User: How does this 74-residue minibinder sit on its target, small nuclear ribonucleoprotein E from Ochrophyta?

Target: MPPKRVKKVMTLPINVIFSHLQKKSRVRLWLYEDSRLQIEGQIIGFDEYMNMVMDDAVEIDSKKNVRQEVGRILLKGDAVTMIQEAQPVRPAEVQPSGEQ

Starting design: NPFGRPITAERVRRHLENARAFFAENPDAADGDVALFMPFREVEELARRDPEVREAFRQLLDLLDRHGEEPDLQ

Predicted starting complex, target first:
Amino acid sequence: MPPKRVKKVMTLPINVIFSHLQKKSRVRLWLYEDSRLQIEGQIIGFDEYMNMVMDDAVEIDSKKNVRQEVGRILLKGDAVTMIQEAQPVRPAEVQPSGEQ
Amino acid sequence: NPFGRPITAERVRRHLENARAFFAENPDAADGDVALFMPFREVEELARRDPEVREAFRQLLDLLDRHGEEPDLQ
């Protein structure tokens, strides 16, 4: 019997994409070519190859902490390594209290 | 622009690298906070035939198990 962890990660990513589309959540996608580069946006469509149309998309360079708006884009499923829900910056975490 | 990547040991290692970066930035995240864009059935099939794919895949699963695992704590 395979380990429970293996079964969990074998959940089809297309079901995860569909869930985010239904919830209208913003997601952050990690890219194959460059682990410092992510795309954040709302999934508004996808196909059986996991190609996704992203709306209100921004490209994020996480090392430089630079964001660039790229609008509506198509991402090939093979270009993406991971998907996560985008987490809004919470006000309590924006400025560590000790800096002032 | 990242298009047209084949499924290889290198691709699995790229997933591992990205997962490591994610958990370094989010050490309290659970493995359920990310989903991997891998065709796991095809990767598992390749791992039966390709030791490099097998090793990379094992390391990735081990990483996920280490960082997302809380039920074993009771």
């Amino acid at each position: 019997m395979p380990p429970k962890r293996v079964k969990k990660v074998m959940t089809l990513p297309i079901n995860v994409i569909f869930s985010h589309l239904q919830k209208k959540s913003r997601v952050r996608l990690w890219l194959y070519e460059d682990s410092r580069l992510q795309i954040e946006g709302q999934i508004i469509g996808f196909d059986e190859y996991m190609n996704m149309v992203m709306d209100d998309a921004v490209e994020i360079d996480s090392k430089k902490n630079v964001r660039q708006e790229v609008g509506r884009i198509l991402l090939k499923g093979d270009a993406v390594t991971m998907i996560q829900e985008a987490q809004p910056v919470r006000p309590a975490e924006v400025q560590p209290s000790g800096e002032q | 622009n990242p298009f047209g990547r084949p499924i290889t040991a290198e691709r699995v290692r790229r997933h591992l690298e990205n997962a490591r970066a994610f958990f370094a930035e989010n050490p309290d995240a659970a493995d359920g906070d990310v989903a991997l864009f891998m065709p796991f059935r095809e990767v598992e099939e390749l791992a039966r035939r390709d030791p490099e794919v097998r090793e990379a895949f094992r390391q990735l699963l081990d990483l996920l198990d280490r960082h997302g695992e809380e039920p074993d704590l009771q």

Reply: All structures and outcomes here are computed predictions, not measurements. The binder's Ala35 and Phe37 form backbone hydrogen bonds with a target strand at Ile83 and Thr81, and the Phe37 ring lies in a hydrophobic patch. The binder's first helix covers target Trp30 and Tyr32. This design is the reference until a trial improves on it.

User: Does Arg14 to Phe, with Leu36 to Met, favour binding or disfavour it?

Reply: Neither, the prediction suggests. Both positions keep their target partners, Tyr32 and Met82 respectively, and add Glu33 and Val9 without evident benefit. The reference stays.

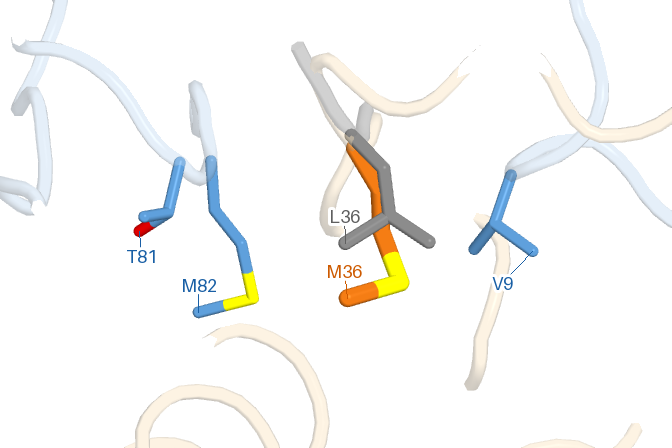
Leu36 to Met near target Val9, Thr81 and Met82, with the old side chain gray, the new orange and target residues blue. Only one of the repeated predictions is pictured each time, with dashes for its possible hydrogen bonds; only those that persist from model to model count as bonds in the text.

User: What would you expect Pro2 to Leu to do to binding strength?

Reply: Probably nothing, as modelled. Leucine reaches target Met50 from a loop where proline had no steady contact, but binder Asn18 loses target Trp30. The mutation is not kept.

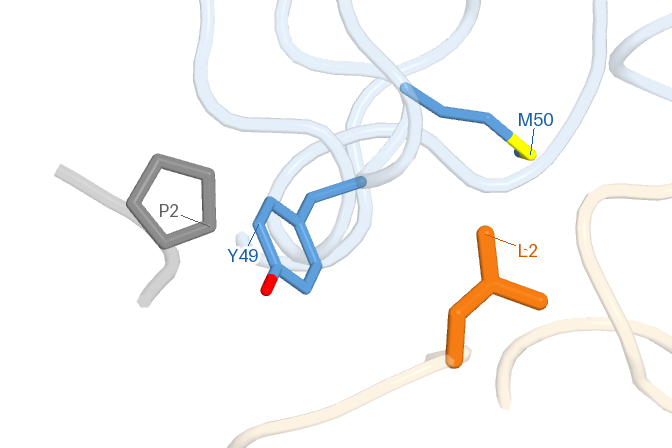
Pro2 to Leu near target Tyr49 and Met50, with the old binder laid onto the new pose.

User: Does Arg11 to Glu, with Gly32 to Tyr, strengthen or weaken the complex?

Reply: It is predicted to weaken it, so both are dropped. In the reference, Arg11 rests on target Tyr32 and Gly32 grazes target Lys8. The mutant cannot be placed reliably, so contacts cannot explain the loss.

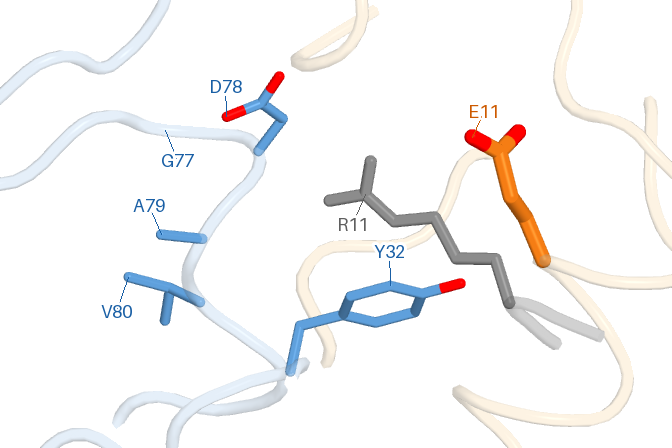
Arg11 to Glu near target Tyr32 and Asp78.

User: Suppose Glu69 to Tyr is introduced. What happens to binding?

Reply: It is predicted to improve greatly. Glutamate's salt bridge with target Arg5 gives way to a ring lying against target Lys8 and Met10, whose long side chains plausibly suit an aromatic partner. Binder Leu36 also gains contact with that methionine. This becomes the reference.

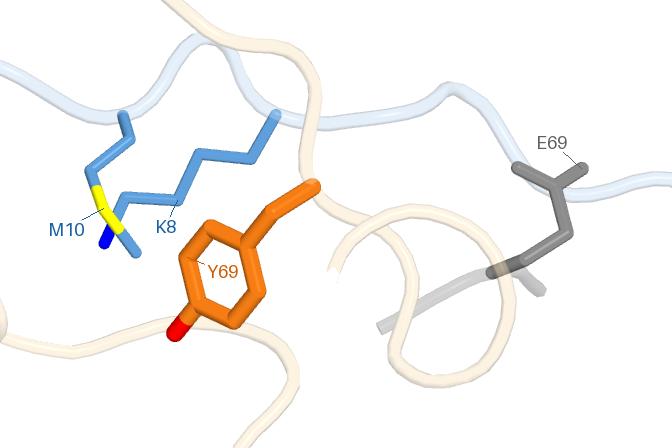
Glu69 to Tyr near target Lys8 and Met10, with the old binder laid onto the new pose.

User: Comment on whether Phe37 to Leu favours or disfavours binding.

Reply: It strongly disfavours predicted binding and is not kept. Leucine retains the backbone hydrogen bond to target Thr81 but loses target Ile17 and Met52, suggesting that it fills the hydrophobic patch less fully in this design.

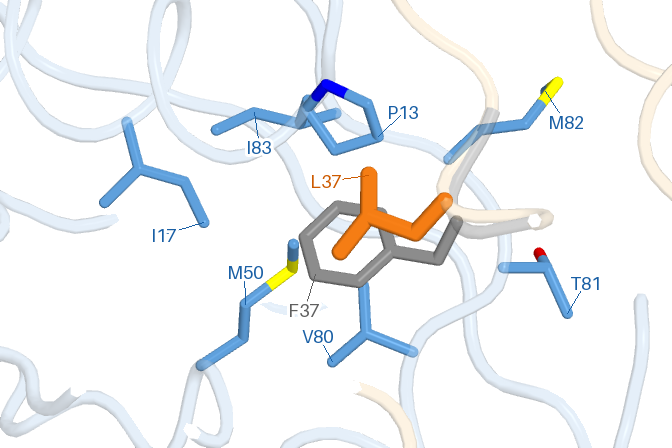
Phe37 to Leu among target Pro13, Ile17, Met50 and Ile83.

User: Does Arg11 to Leu favour binding or disfavour it?

Reply: It favours predicted binding. On the first helix, arginine touches target Tyr32 and hydrogen-bonds to the backbone of target Asp78. Leucine only brushes Tyr32, while binder Arg5 takes up both interactions, so the benefit may be indirect. Leu11 joins Tyr69 in the reference.

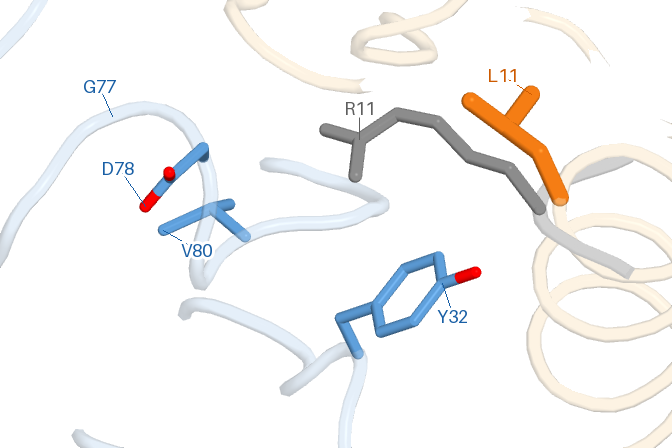
Arg11 to Leu beside target Tyr32 and Asp78.

User: What would you expect from His15 to Arg?

Reply: Probably weaker binding, by the prediction. Arginine keeps the contact with target Thr81 and adds Tyr32, but binder Arg14 and Asn18 lose hydrogen bonds to the target. The longer side chain may disturb these helix neighbours. The reference stands.

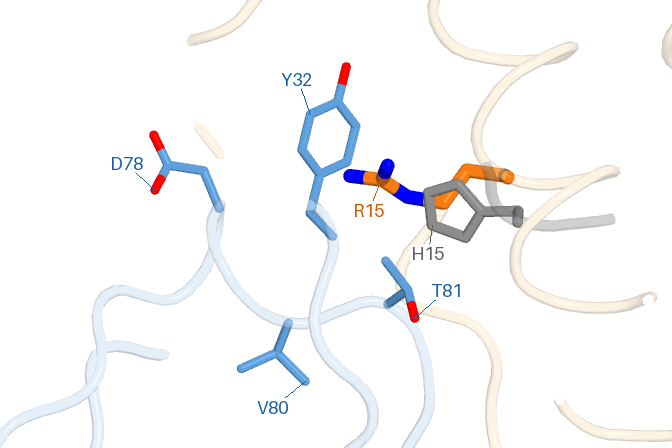
His15 to Arg near target Tyr32 and Thr81.

User: Does Val34 to Ala strengthen or weaken the complex?

Reply: It does neither, as computed. Either side chain on this binder strand only skims the target around Met10, Met82 and Ile83, so trimming it seems to cost little. Valine stays.

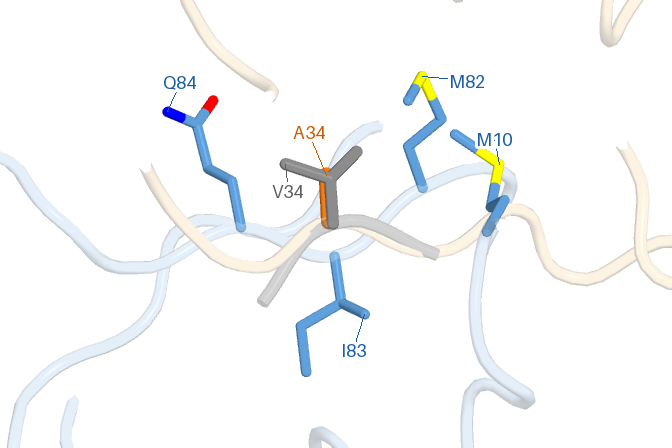
Val34 to Ala near target Met10, Met82, Ile83 and Gln84.

User: Suppose Pro2 to Leu and His15 to Arg are introduced together. What happens?

Reply: Binding is expected to weaken, so neither is kept. Leu2 finds no steady partner, and Arg15 only grazes target Thr81, against which histidine sits firmly. The separate trials point to Arg15 as the likelier cause.

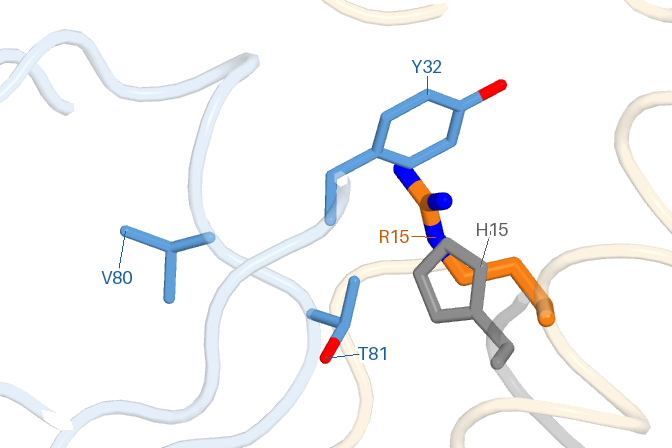
His15 to Arg beside target Tyr32, Val80 and Thr81.

User: Comment on whether Phe37 to Leu, with Arg66 to Ile, favours or disfavours binding.

Reply: It does neither in the prediction, and the reference stays. Leu37 loses target Ile17, Met50, Met52 and Met82, while position 66, on the third helix, has no steady contact either way. The contacts do not explain why leucine is tolerated now; both the reference and the accompanying mutation differ from its earlier trial.

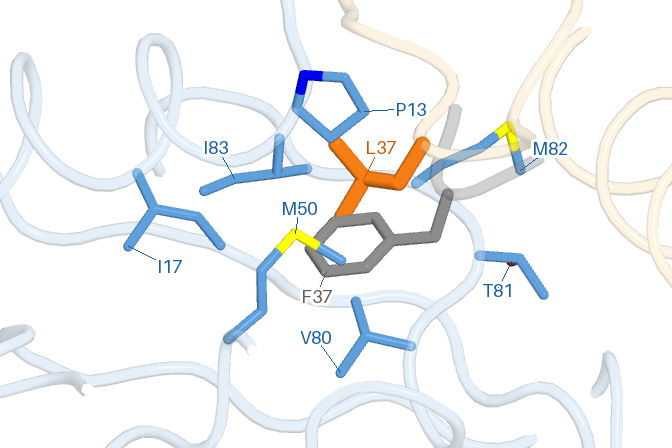
Phe37 to Leu near target Ile17, Met50, Val80 and Met82.

User: Does Phe37 to Met favour binding or disfavour it?

Reply: It disfavours predicted binding. Methionine keeps the backbone hydrogen bond but loses target Ile17, Met52, Met82 and Ile83. A flexible chain may cover this patch less well than a broad ring, and Phe37 stays.

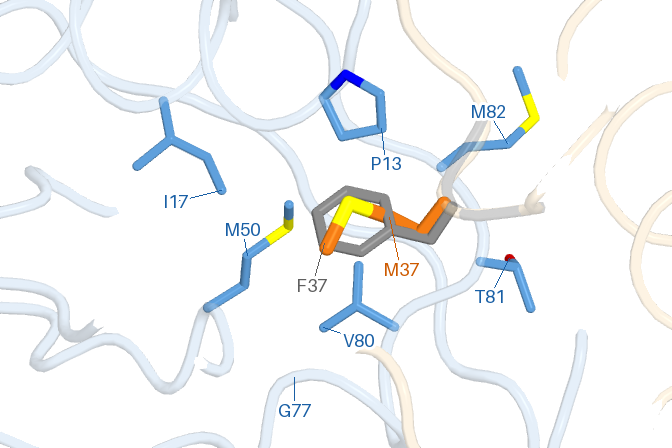
Phe37 to Met among target Pro13, Ile17, Met50 and Val80.

User: What would you expect Asp33 to Ser to do, if anything?

Reply: Probably nothing to modelled binding. Both residues sit in a loop only lightly touching the target around Ile83 to Glu85, so the charge seems to matter little. The reference is unchanged.

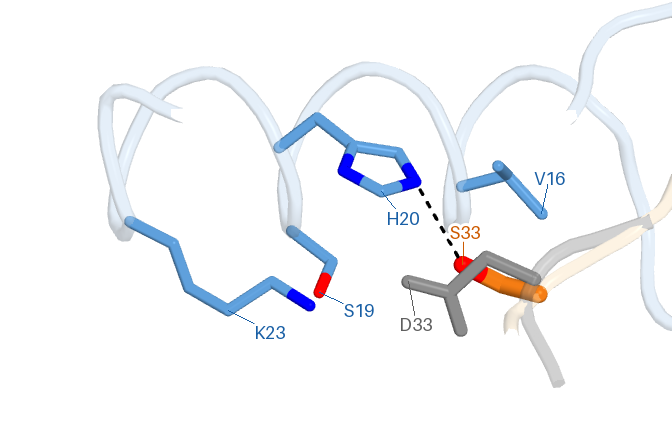
Asp33 to Ser near target Val16, Ser19, His20 and Lys23.

User: Does His15 to Tyr strengthen or weaken the complex?

Reply: It is predicted to weaken it and is dropped. Tyrosine keeps target Thr81 and adds Tyr32, so the contacts show no clear cause. As with arginine, extra bulk may be unwelcome here.

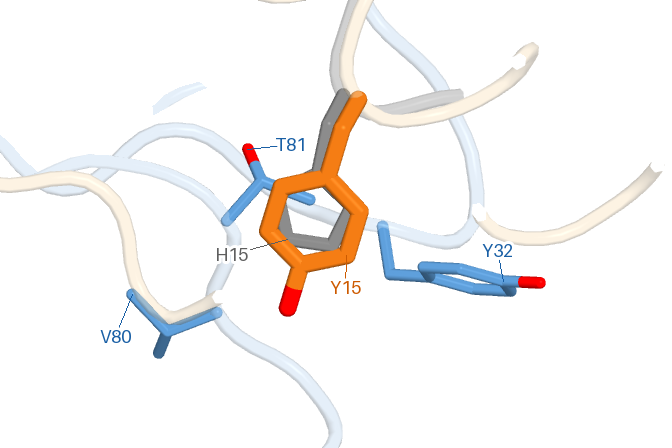
His15 to Tyr near target Tyr32, Val80 and Thr81.

User: Suppose His15 to Ser and Asn18 to His are introduced. What happens to binding?

Reply: It is expected to improve. Ser15 gives up target Thr81, while His18 keeps asparagine's hydrogen bond to that residue, adds one to target Ser35 and leans on target Trp30. Serine may make room for a polar ring one helical turn away, though neither mutation is tested alone. Both enter the reference.

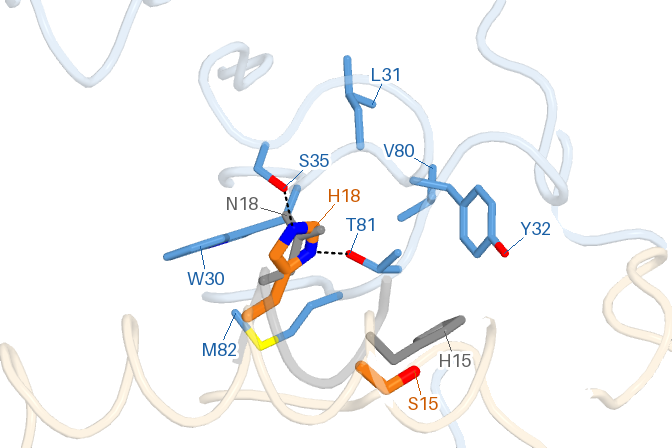
Asn18 to His and His15 to Ser near target Trp30, Ser35 and Thr81.

User: Comment on whether Arg14 to Thr, with Pro71 to Phe, favours or disfavours binding.

Reply: It disfavours predicted binding, and the reference holds. Thr14 still touches target Tyr32 but lacks arginine's hydrogen bond to its backbone. Position 71 makes only glancing contact either way, yet neighbouring Glu70 loses its backbone pairing with target Met10. Either mutation could be responsible.

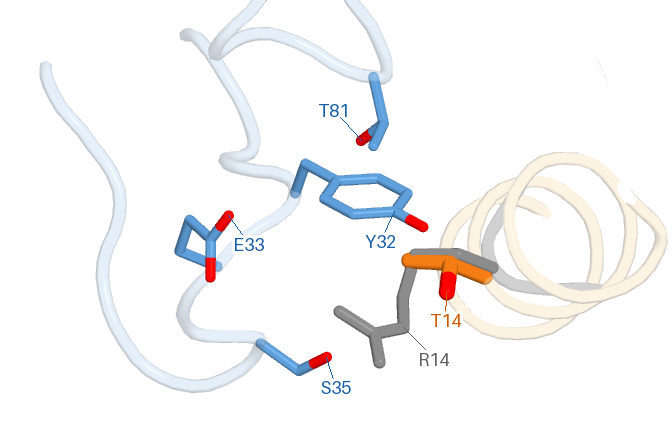
Arg14 to Thr near target Tyr32, Glu33 and Ser35.

User: Does Glu10 to Ile, with Leu11 to Phe, favour binding or disfavour it?

Reply: It strongly disfavours predicted binding, so neither is kept. Phe11 stays against target Tyr32, but Ile10 has less contact with it than glutamate does. Binder Arg5 loses both that tyrosine and its salt bridge with target Glu33, suggesting that the pair upsets the arrangement there.

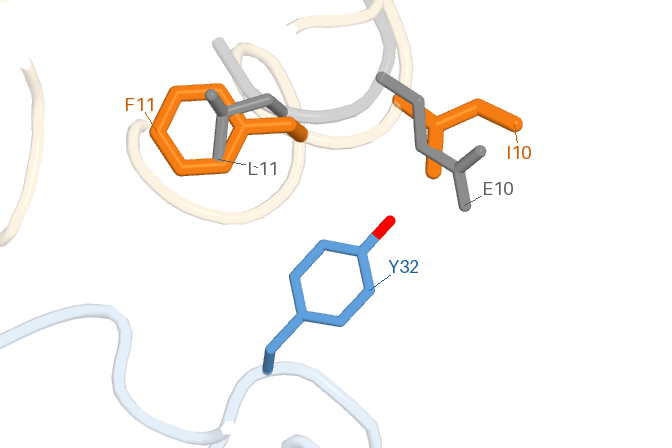
Leu11 to Phe and Glu10 to Ile beside target Tyr32.

User: Which design is best overall?

Reply: The one carrying Arg11 to Leu, His15 to Ser, Asn18 to His and Glu69 to Tyr. It is predicted to bind far better than the start, with a confidently modelled interface.

Final design: NPFGRPITAELVRRSLEHARAFFAENPDAADGDVALFMPFREVEELARRDPEVREAFRQLLDLLDRHGYEPDLQ

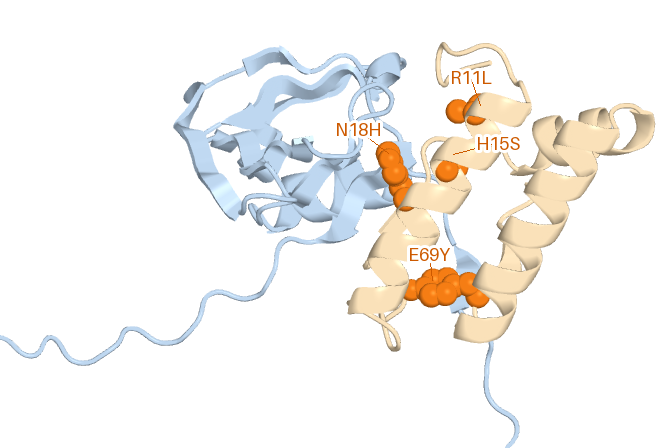
The final complex, with the target pale blue, the binder pale orange and side chains that differ from the start as orange spheres.

User: What does this target want from a binder?

Reply: The predictions favour backbone pairing supported by nonpolar contact. Binder Ala35 and Phe37 pair with target Ile83 and Thr81, while binder Gly68, Glu70 and Asp72 pair along target Lys8 to Met10. Tyrosine at binder position 69, lying on that stretch, gives the largest gain. Phenylalanine is the most dependable choice at 37, reaching target Ile17 and Met52; methionine fares worse, and leucine is tolerated in only one of its two settings.

On the first helix, they favour leucine at 11 and a small serine at 15 together with histidine at 18, which meets target Trp30, Ser35 and Thr81. They argue against bulky arginine or tyrosine at 15 and, less certainly because the mutations come in pairs, against disturbing the contacts around target Tyr32 or the backbone pairing at target Met10. Merely adding contacts, as at binder positions 2, 14 and 36, brings no predicted gain.